Engineer: The target is a RelE/ParE family toxin from a Bacteroidota type II toxin-antitoxin system: MLYQVVWDIKAKESLRAIYLYIKEASPSAAIMVRKEILNLTASLQKMPERFSTETYLKGSNKEFRSVSLWSYKIIYRIHEQKVRILDIIHTKRNTALIEKLDF

The starting binder is a nanobody: QVQLQESGGGLVQPGGSLRLSCTASESSLIIVEMGWYRQISGKERELVARIGFDLSKTDYSDSVKGRFTITRDNTKNTVYLQMNSLKRGDTAVYYCNAFAISYPRRLSIWGQGTQVTVSS

Co-folded model of the target and the binder:
């Protein structure tokens, strides 16, 4: 079964911020990083359950999942036939930021 | 936790050659630039050569142009310095440097240095 991969506005903003920051020092590295993030997230159309679950947000029963690429963590959820890319965060951010996500 | 491992220094006669190598220990880093700096005794650390993630983007100090060649293997996070036609004035401690970016963080990482001595 193939899932439809869709991006929330916050995740698009995070990817753009990552891209622009790296581009200041290396346009070619920025292009490569964006490409690999897009490839990994597109791969979630198949077997999106293969990656780890995250702690549920306060007051939510939704199950969130993550996958890491370099020092980034891509946060997503599976709902019906869709995979929603919710955010991209740095792996050393404290867990309080993850707990504050309102989806 | 990120360390740079330098190797390849030593003693060589004028006109000789050495090859330095430097590897970053952390595979999760996005290293956008690597390079070599040197410190001649009694002087400030100075650029020798640097190379970008785009391997065609190189920069050399005037004192080493035509004699030294920097190369980089992005898959191994390793930079090399081929030093030819060495002169006594090239005697220094050579330091590897890596500049890594992972939004929102920037890291500048230095090796411990390797001695290059050019003497007869």
């Amino acid at each position: 079964m193939l899932y439809q991969v869709v991006w929330d506005i916050k995740a698009k903003e995070s990817l753009r911020a990552i891209y622009l920051y790296i581009k200041e020092a290396s346009p070619s590295a920025a292009i490569m990083v964006r490409k690999e993030i897009l490839n990994l997230t597109a791969s979630l159309q198949k077997m999106p359950e293969r990656f780890s679950t995250e702690t549920y947000l306060k007051g939510s029963n939704k199950e969130f999942r993550s996958v890491s690429l370099w020092s980034y963590k891509i946060i997503y959820r599976i709902h019906e036939q869709k995979v929603r890319i919710l955010d991209i965060i740095h792996t050393k951010r404290n867990t309080a930021l993850i707990e504050k996500l309102d989806f | 936790q990120v360390q740079l491992q330098e190797s390849g220094g030593g003693l060589v006669q004028p006109g000789g050659s050495l090859r330095l190598s430097c590897t970053a220990s952390e595979s999760s880093l996005i290293i956008v630039e690597m390079g070599w700096y040197r410190q001649i005794s009694g002087k400030e650390r100075e650029l020798v050569a640097r190379i970008g993630f785009d391997l065609s983007k190189t920069d050399y100090s005037d004192s080493v142009k035509g004699r030294f060649t920097i190369t980089r293997d992005n898959t191994k996070n390793t930079v090399y310095l081929q030093m030819n036609s060495l002169k006594r004035g090239d005697t220094a401690v050579y330091y590897c440097n890596a500049f890594a970016i992972s939004y929102p963080r920037r890291l500048s990482i230095w090796g411990q240095g390797t001695q290059v001595t050019v003497s007869s």

How does it sit on the toxin?

Analyst: The structures and binding effects here are all computed predictions, not experimental findings. Numbering is sequential along each chain. In the binder's CDR3, Ile101, Tyr103, Pro104 and Arg106 gather around target Tyr21, while Ser102 and Arg105 meet target His90. CDR1 lays Ile30 against target Val33 and Trp70, and Val32 against target Ser26. In CDR2, Phe53 rests on the target helix bearing Ser28, Ala29 and Met32.

Engineer: With that as the reference, does the binder variant Phe53Gln/Ile101Leu outperform it?

Analyst: No, it is predicted to underperform badly. Binder Phe53 covers a helical patch and Ile101 lies against target Tyr21 and Ile22, but the variant has no reliable pose. Either losing the ring or reshaping the aliphatic side chain could be responsible.

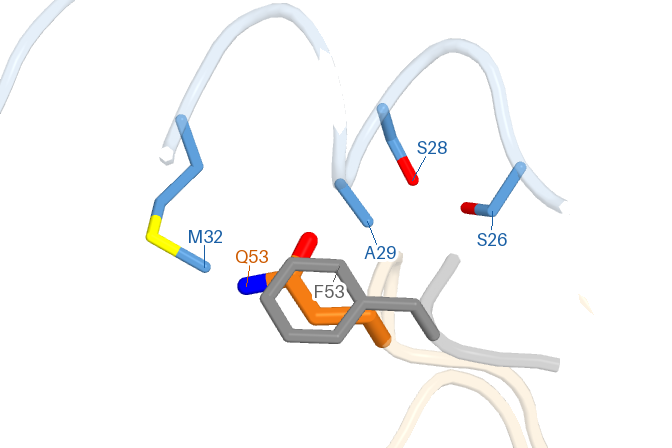
Phe53Gln, with the old side chain gray, the new one orange, and target Ser26, Ser28, Ala29 and Met32 blue. The close-ups each come from a single predicted structure, whose polar contacts are dashed; the text follows the consensus of the predictions, so the two can differ.

Engineer: Which binds more tightly, Ser102Tyr or the reference?

Analyst: The reference, in the prediction. The serine hydrogen-bonds to target His90, and the tyrosine design cannot be placed confidently. The loop as it stands may not accommodate so large a ring.

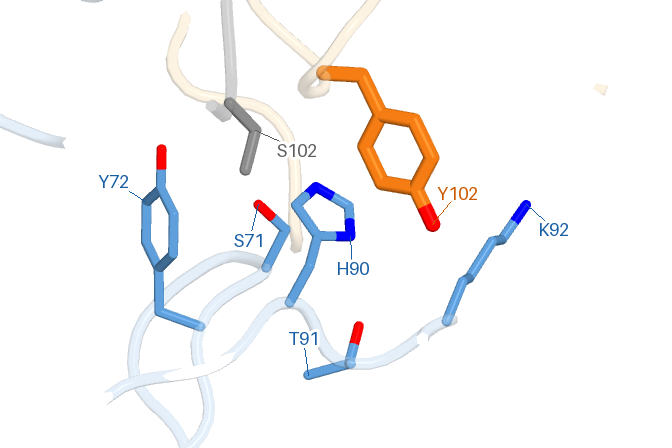
Ser102Tyr beside target Ser71, Tyr72, His90, Thr91 and Lys92.

Engineer: Does Phe53Trp/Asp54Asn hold onto the target as well as before?

Analyst: No, it is expected to hold on less well. In the reference, binder Phe53 sits on the helix and the Asp54 backbone hydrogen-bonds to target Ser28. The new pose is uncertain, and the effects of a larger ring and a lost charge cannot be separated.

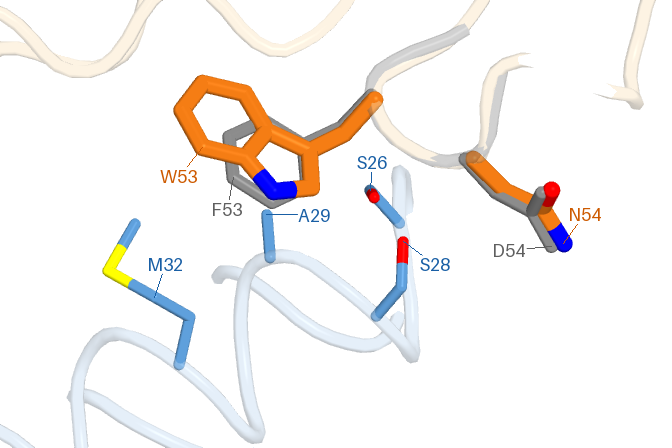
Phe53Trp/Asp54Asn laid onto the earlier design's pose, near target Ser26, Ser28, Ala29 and Met32.

Engineer: Is complex formation favored or disfavored by Pro104Asp/Arg106Asn?

Analyst: Strongly disfavored, as modelled, with no dependable pose. Both original residues hydrogen-bond to target Tyr21; the proline also touches target His90, and the arginine forms a salt bridge with target Glu24. Removing a positive charge and adding a negative one may suit that glutamate poorly.

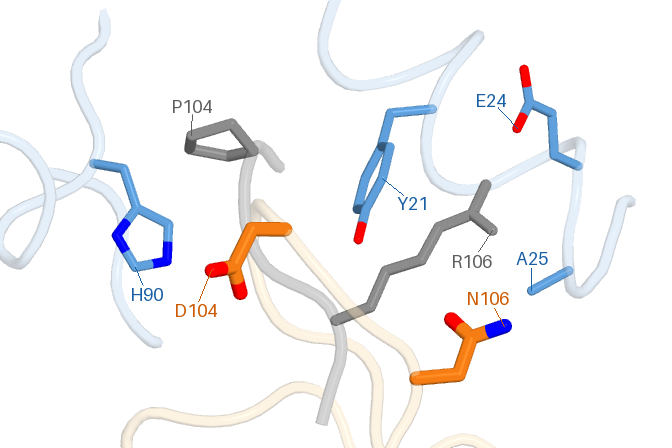
Pro104Asp/Arg106Asn with target Tyr21, Glu24, Ala25 and His90.

Engineer: Does Tyr103Gly improve recognition of the target?

Analyst: Yes, predicted recognition improves, and this becomes the reference. The tyrosine's packing against target Ala17, Ile18 and Tyr21 disappears, and the backbone hydrogen bond moves from target Tyr72 to Ser71. Binder Ser102 also loses its bond to target His90. Those losses don't explain a gain; perhaps glycine lets the loop settle with less strain.

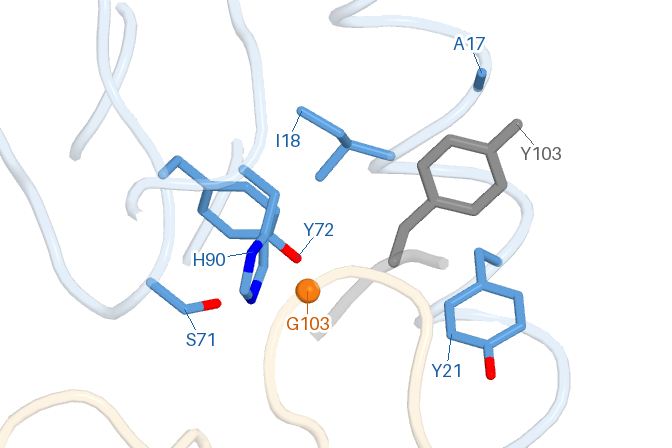
Tyr103Gly among target Ala17, Ile18, Tyr21, Ser71, Tyr72 and His90.

Engineer: Does Ser28Tyr, in the binder's CDR1, disrupt association?

Analyst: No, computed association is about the same, so the reference stays. Both residues touch target Trp70 and hydrogen-bond backbone to backbone with target Ser71, which needs no particular side chain. Tyrosine adds packing on that serine, while binder Arg106 loses a hydrogen bond to target Tyr21.

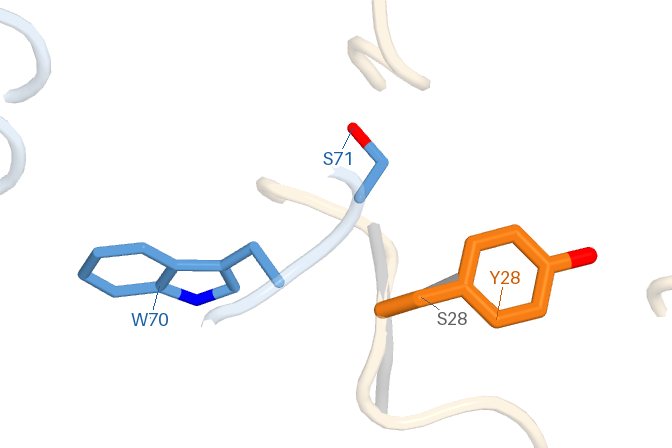
Binder Ser28Tyr beside target Trp70 and Ser71.

Engineer: Does Arg106Lys outperform the reference?

Analyst: No, they are predicted to perform alike, and arginine stays. Lysine gives up the hydrogen bonds to target Tyr21 but still lies against it and pairs with target Glu24. That suggests those hydrogen bonds are dispensable.

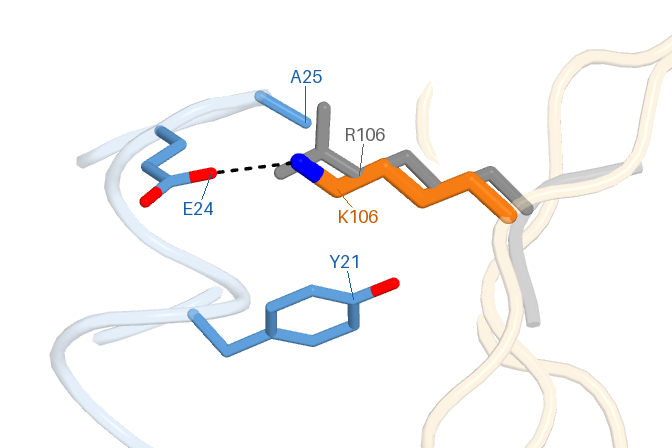
Arg106Lys with target Tyr21, Glu24 and Ala25.

Engineer: And between Arg106Val and the reference, which binds more tightly?

Analyst: The reference, by a wide predicted margin. The valine design has no trustworthy pose. A short, uncharged side chain cannot form the salt bridge to target Glu24 and probably covers Tyr21 poorly, whereas arginine and lysine manage both.

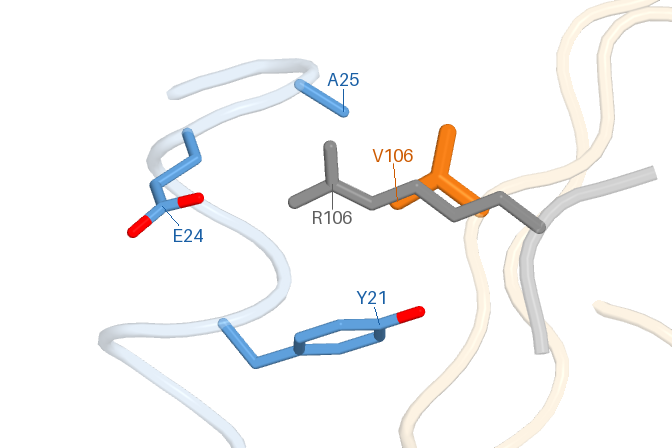
Arg106Val with target Tyr21, Glu24 and Ala25.

Engineer: Does Phe99Tyr hold on as well as before?

Analyst: Yes, about as well in the model, though it isn't carried forward. Either ring at this CDR3 position only grazes target Ala25, so the added hydroxyl seems to have little to engage.

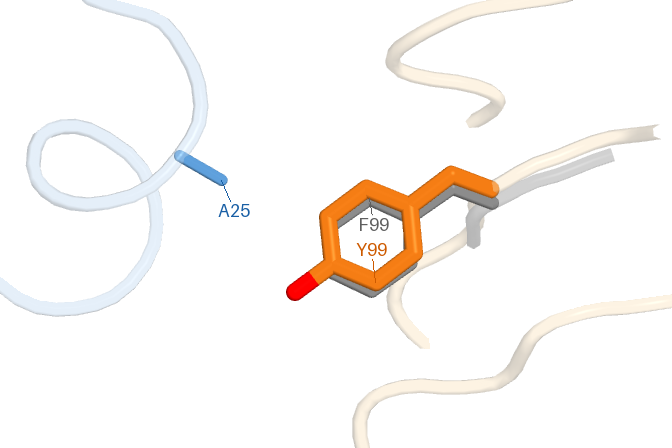
Phe99Tyr near target Ala25.

Engineer: Does Ser27Trp/Leu29Phe favor or disfavor the complex?

Analyst: It is predicted to disfavor it. Both CDR1 positions make only glancing contact with target Trp70, before and after, so the contacts don't explain the decline.

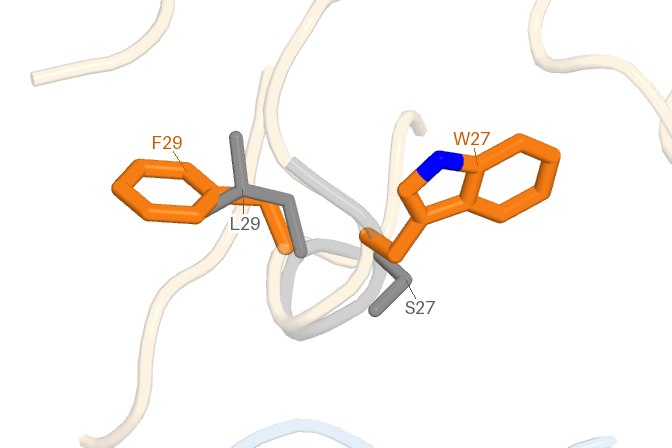
Ser27Trp/Leu29Phe, with no target residue close enough to be drawn.

Engineer: Does Val32Arg improve recognition?

Analyst: No, modelled recognition worsens sharply. This CDR1 valine nestles against target Ala25 and Ser26, and the arginine design has no convincing placement. A long, charged side chain is probably hard to fit against that small patch.

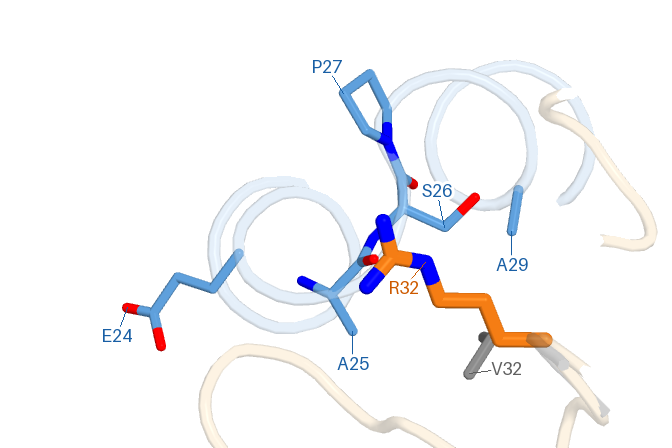
Val32Arg laid onto the earlier design's pose, near target Glu24, Ala25, Ser26, Pro27 and Ala29.

Engineer: Does Arg105Lys disrupt association?

Analyst: No, predicted association is essentially unaffected, and the reference stands. Both side chains at this CDR3 position merely brush target Tyr21, and the charge is conserved.

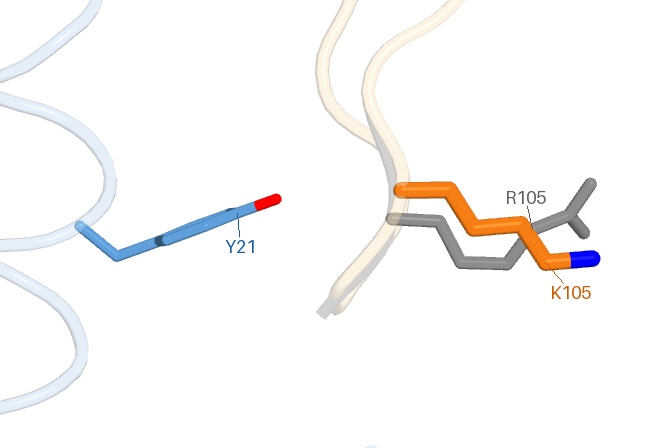
Arg105Lys near target Tyr21.

Engineer: Does Ser102Thr outperform the reference?

Analyst: No, their computed binding is alike, so serine remains. Each small hydroxyl side chain scarcely meets target Ser71. Binder Arg106 loses a hydrogen bond to target Tyr21, again without evident cost.

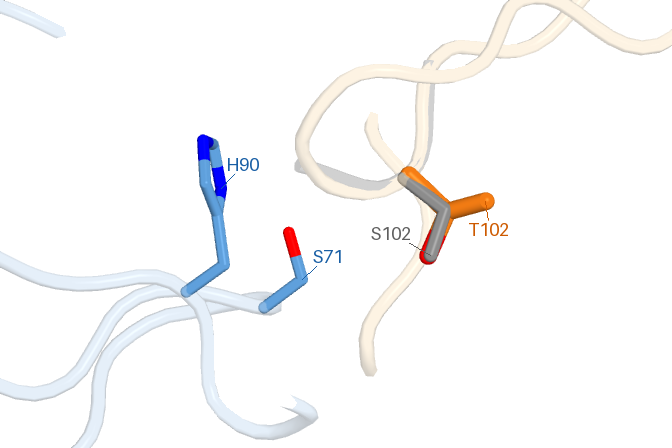
Ser102Thr near target Ser71 and His90.

Engineer: Compare Pro104Phe with the reference: which binds more tightly?

Analyst: Pro104Phe is predicted to bind far more tightly and becomes the reference. Proline leans on target His90, whereas phenylalanine covers target Ala17, Ile18 and Tyr21 and keeps the backbone hydrogen bond to Tyr21. Binder Gly103 gains a backbone bond to target Tyr72. The ring probably helps by burying the hydrophobic helix face that binder Tyr103 covers in the starting design.

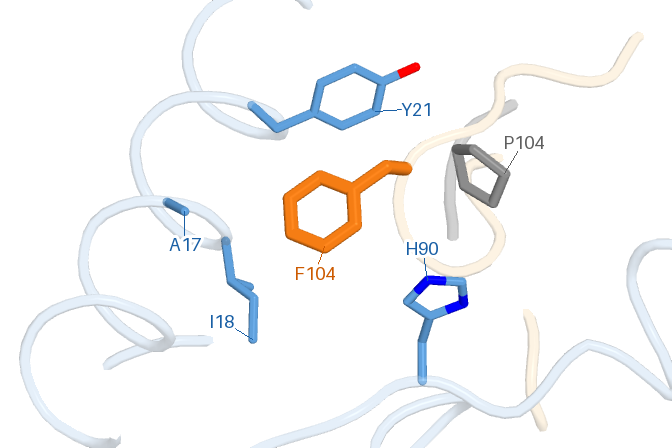
Pro104Phe with target Ala17, Ile18, Tyr21 and His90.

Engineer: Does Phe99Leu/Ser102Tyr hold on as well as that design?

Analyst: Yes, and even better by prediction, making it the reference. Position 99 has no consistent target contact either way. Where Ser102 only grazes target Ser71, tyrosine packs against target Ser71, His90, Asn94 and Leu97 and hydrogen-bonds to the Asn94 backbone. Binder Val2, Arg105 and Leu107 also gain contacts with target Leu97, Ile98 and Leu101, respectively.

The contacts point to the tyrosine, but neither substitution is isolated here. Ser102Tyr alone fares worse in the starting design, so its fit may depend on Gly103, Phe104 or Leu99.

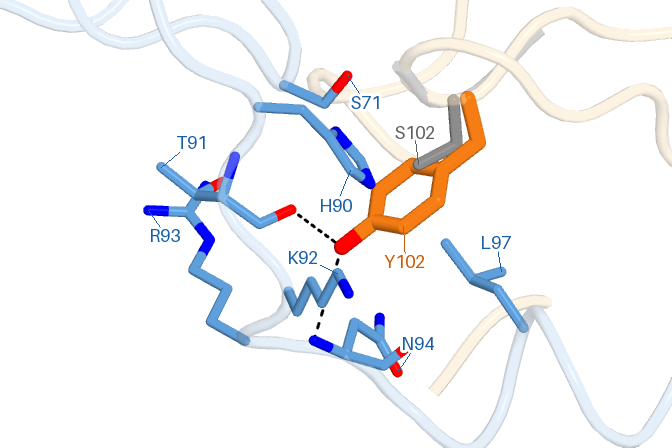
Ser102Tyr among target Ser71, His90, Thr91, Lys92, Arg93, Asn94 and Leu97.

Engineer: Is complex formation favored or disfavored by Phe104Ile?

Analyst: Disfavored, in the prediction. Isoleucine keeps the backbone bond to target Tyr21 but trades packing on Ala17, Ile18 and Tyr21 for His90, much like proline. Binder Val2 gains a contact with target Leu101, apparently too little to compensate. Hydrophobicity alone seems insufficient without the ring's reach and flat face.

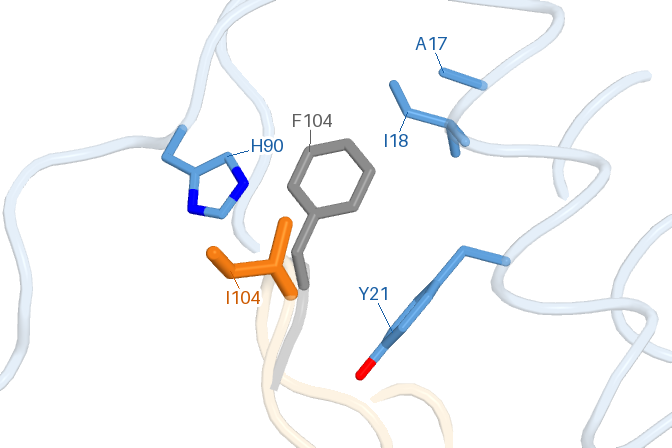
Phe104Ile with target Ala17, Ile18, Tyr21 and His90.

Engineer: Which design is best overall?

Analyst: Phe99Leu/Ser102Tyr/Tyr103Gly/Pro104Phe, which has a confidently modelled interface and is predicted to bind far better than the start: QVQLQESGGGLVQPGGSLRLSCTASESSLIIVEMGWYRQISGKERELVARIGFDLSKTDYSDSVKGRFTITRDNTKNTVYLQMNSLKRGDTAVYYCNALAIYGFRRLSIWGQGTQVTVSS

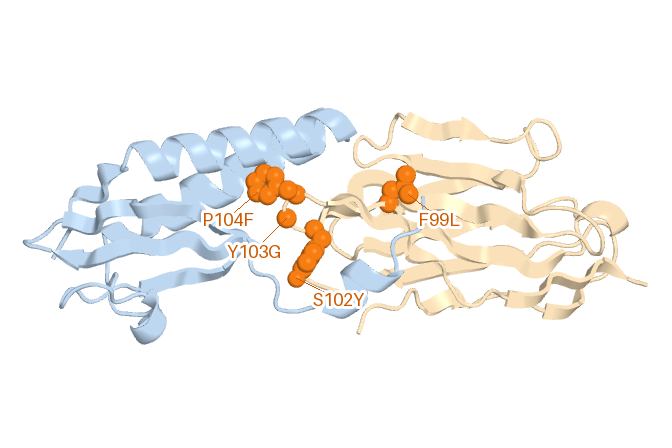
The whole final complex, with the target pale blue, the binder pale orange and side chains that differ from the start as orange spheres.

Engineer: What does this target want from a binder?

Analyst: The predictions favor an interface led by CDR3. They prefer an aromatic ring at binder position 104 over target Ala17, Ile18 and Tyr21, and glycine at 103, its backbone bonded to target Ser71 and Tyr72. In that loop, alongside Leu99, tyrosine at 102 reaches target Asn94 and Leu97. Position 106 wants a long, positive side chain, arginine or lysine, to lie on target Tyr21 and pair with Glu24. Binder Ile30, Val32, Phe53 and Ile101 supply the surrounding hydrophobic packing.

The predictions argue against arginine at 32, valine at 106 and isoleucine or proline at 104. They also disfavor Phe53Gln/Ile101Leu, Phe53Trp/Asp54Asn, Pro104Asp/Arg106Asn and Ser27Trp/Leu29Phe, each judged only as a pair. Conservative substitutions at the lightly engaged positions 99 and 105 change little, while the choice at 102 is best weighed together with the rest of the loop.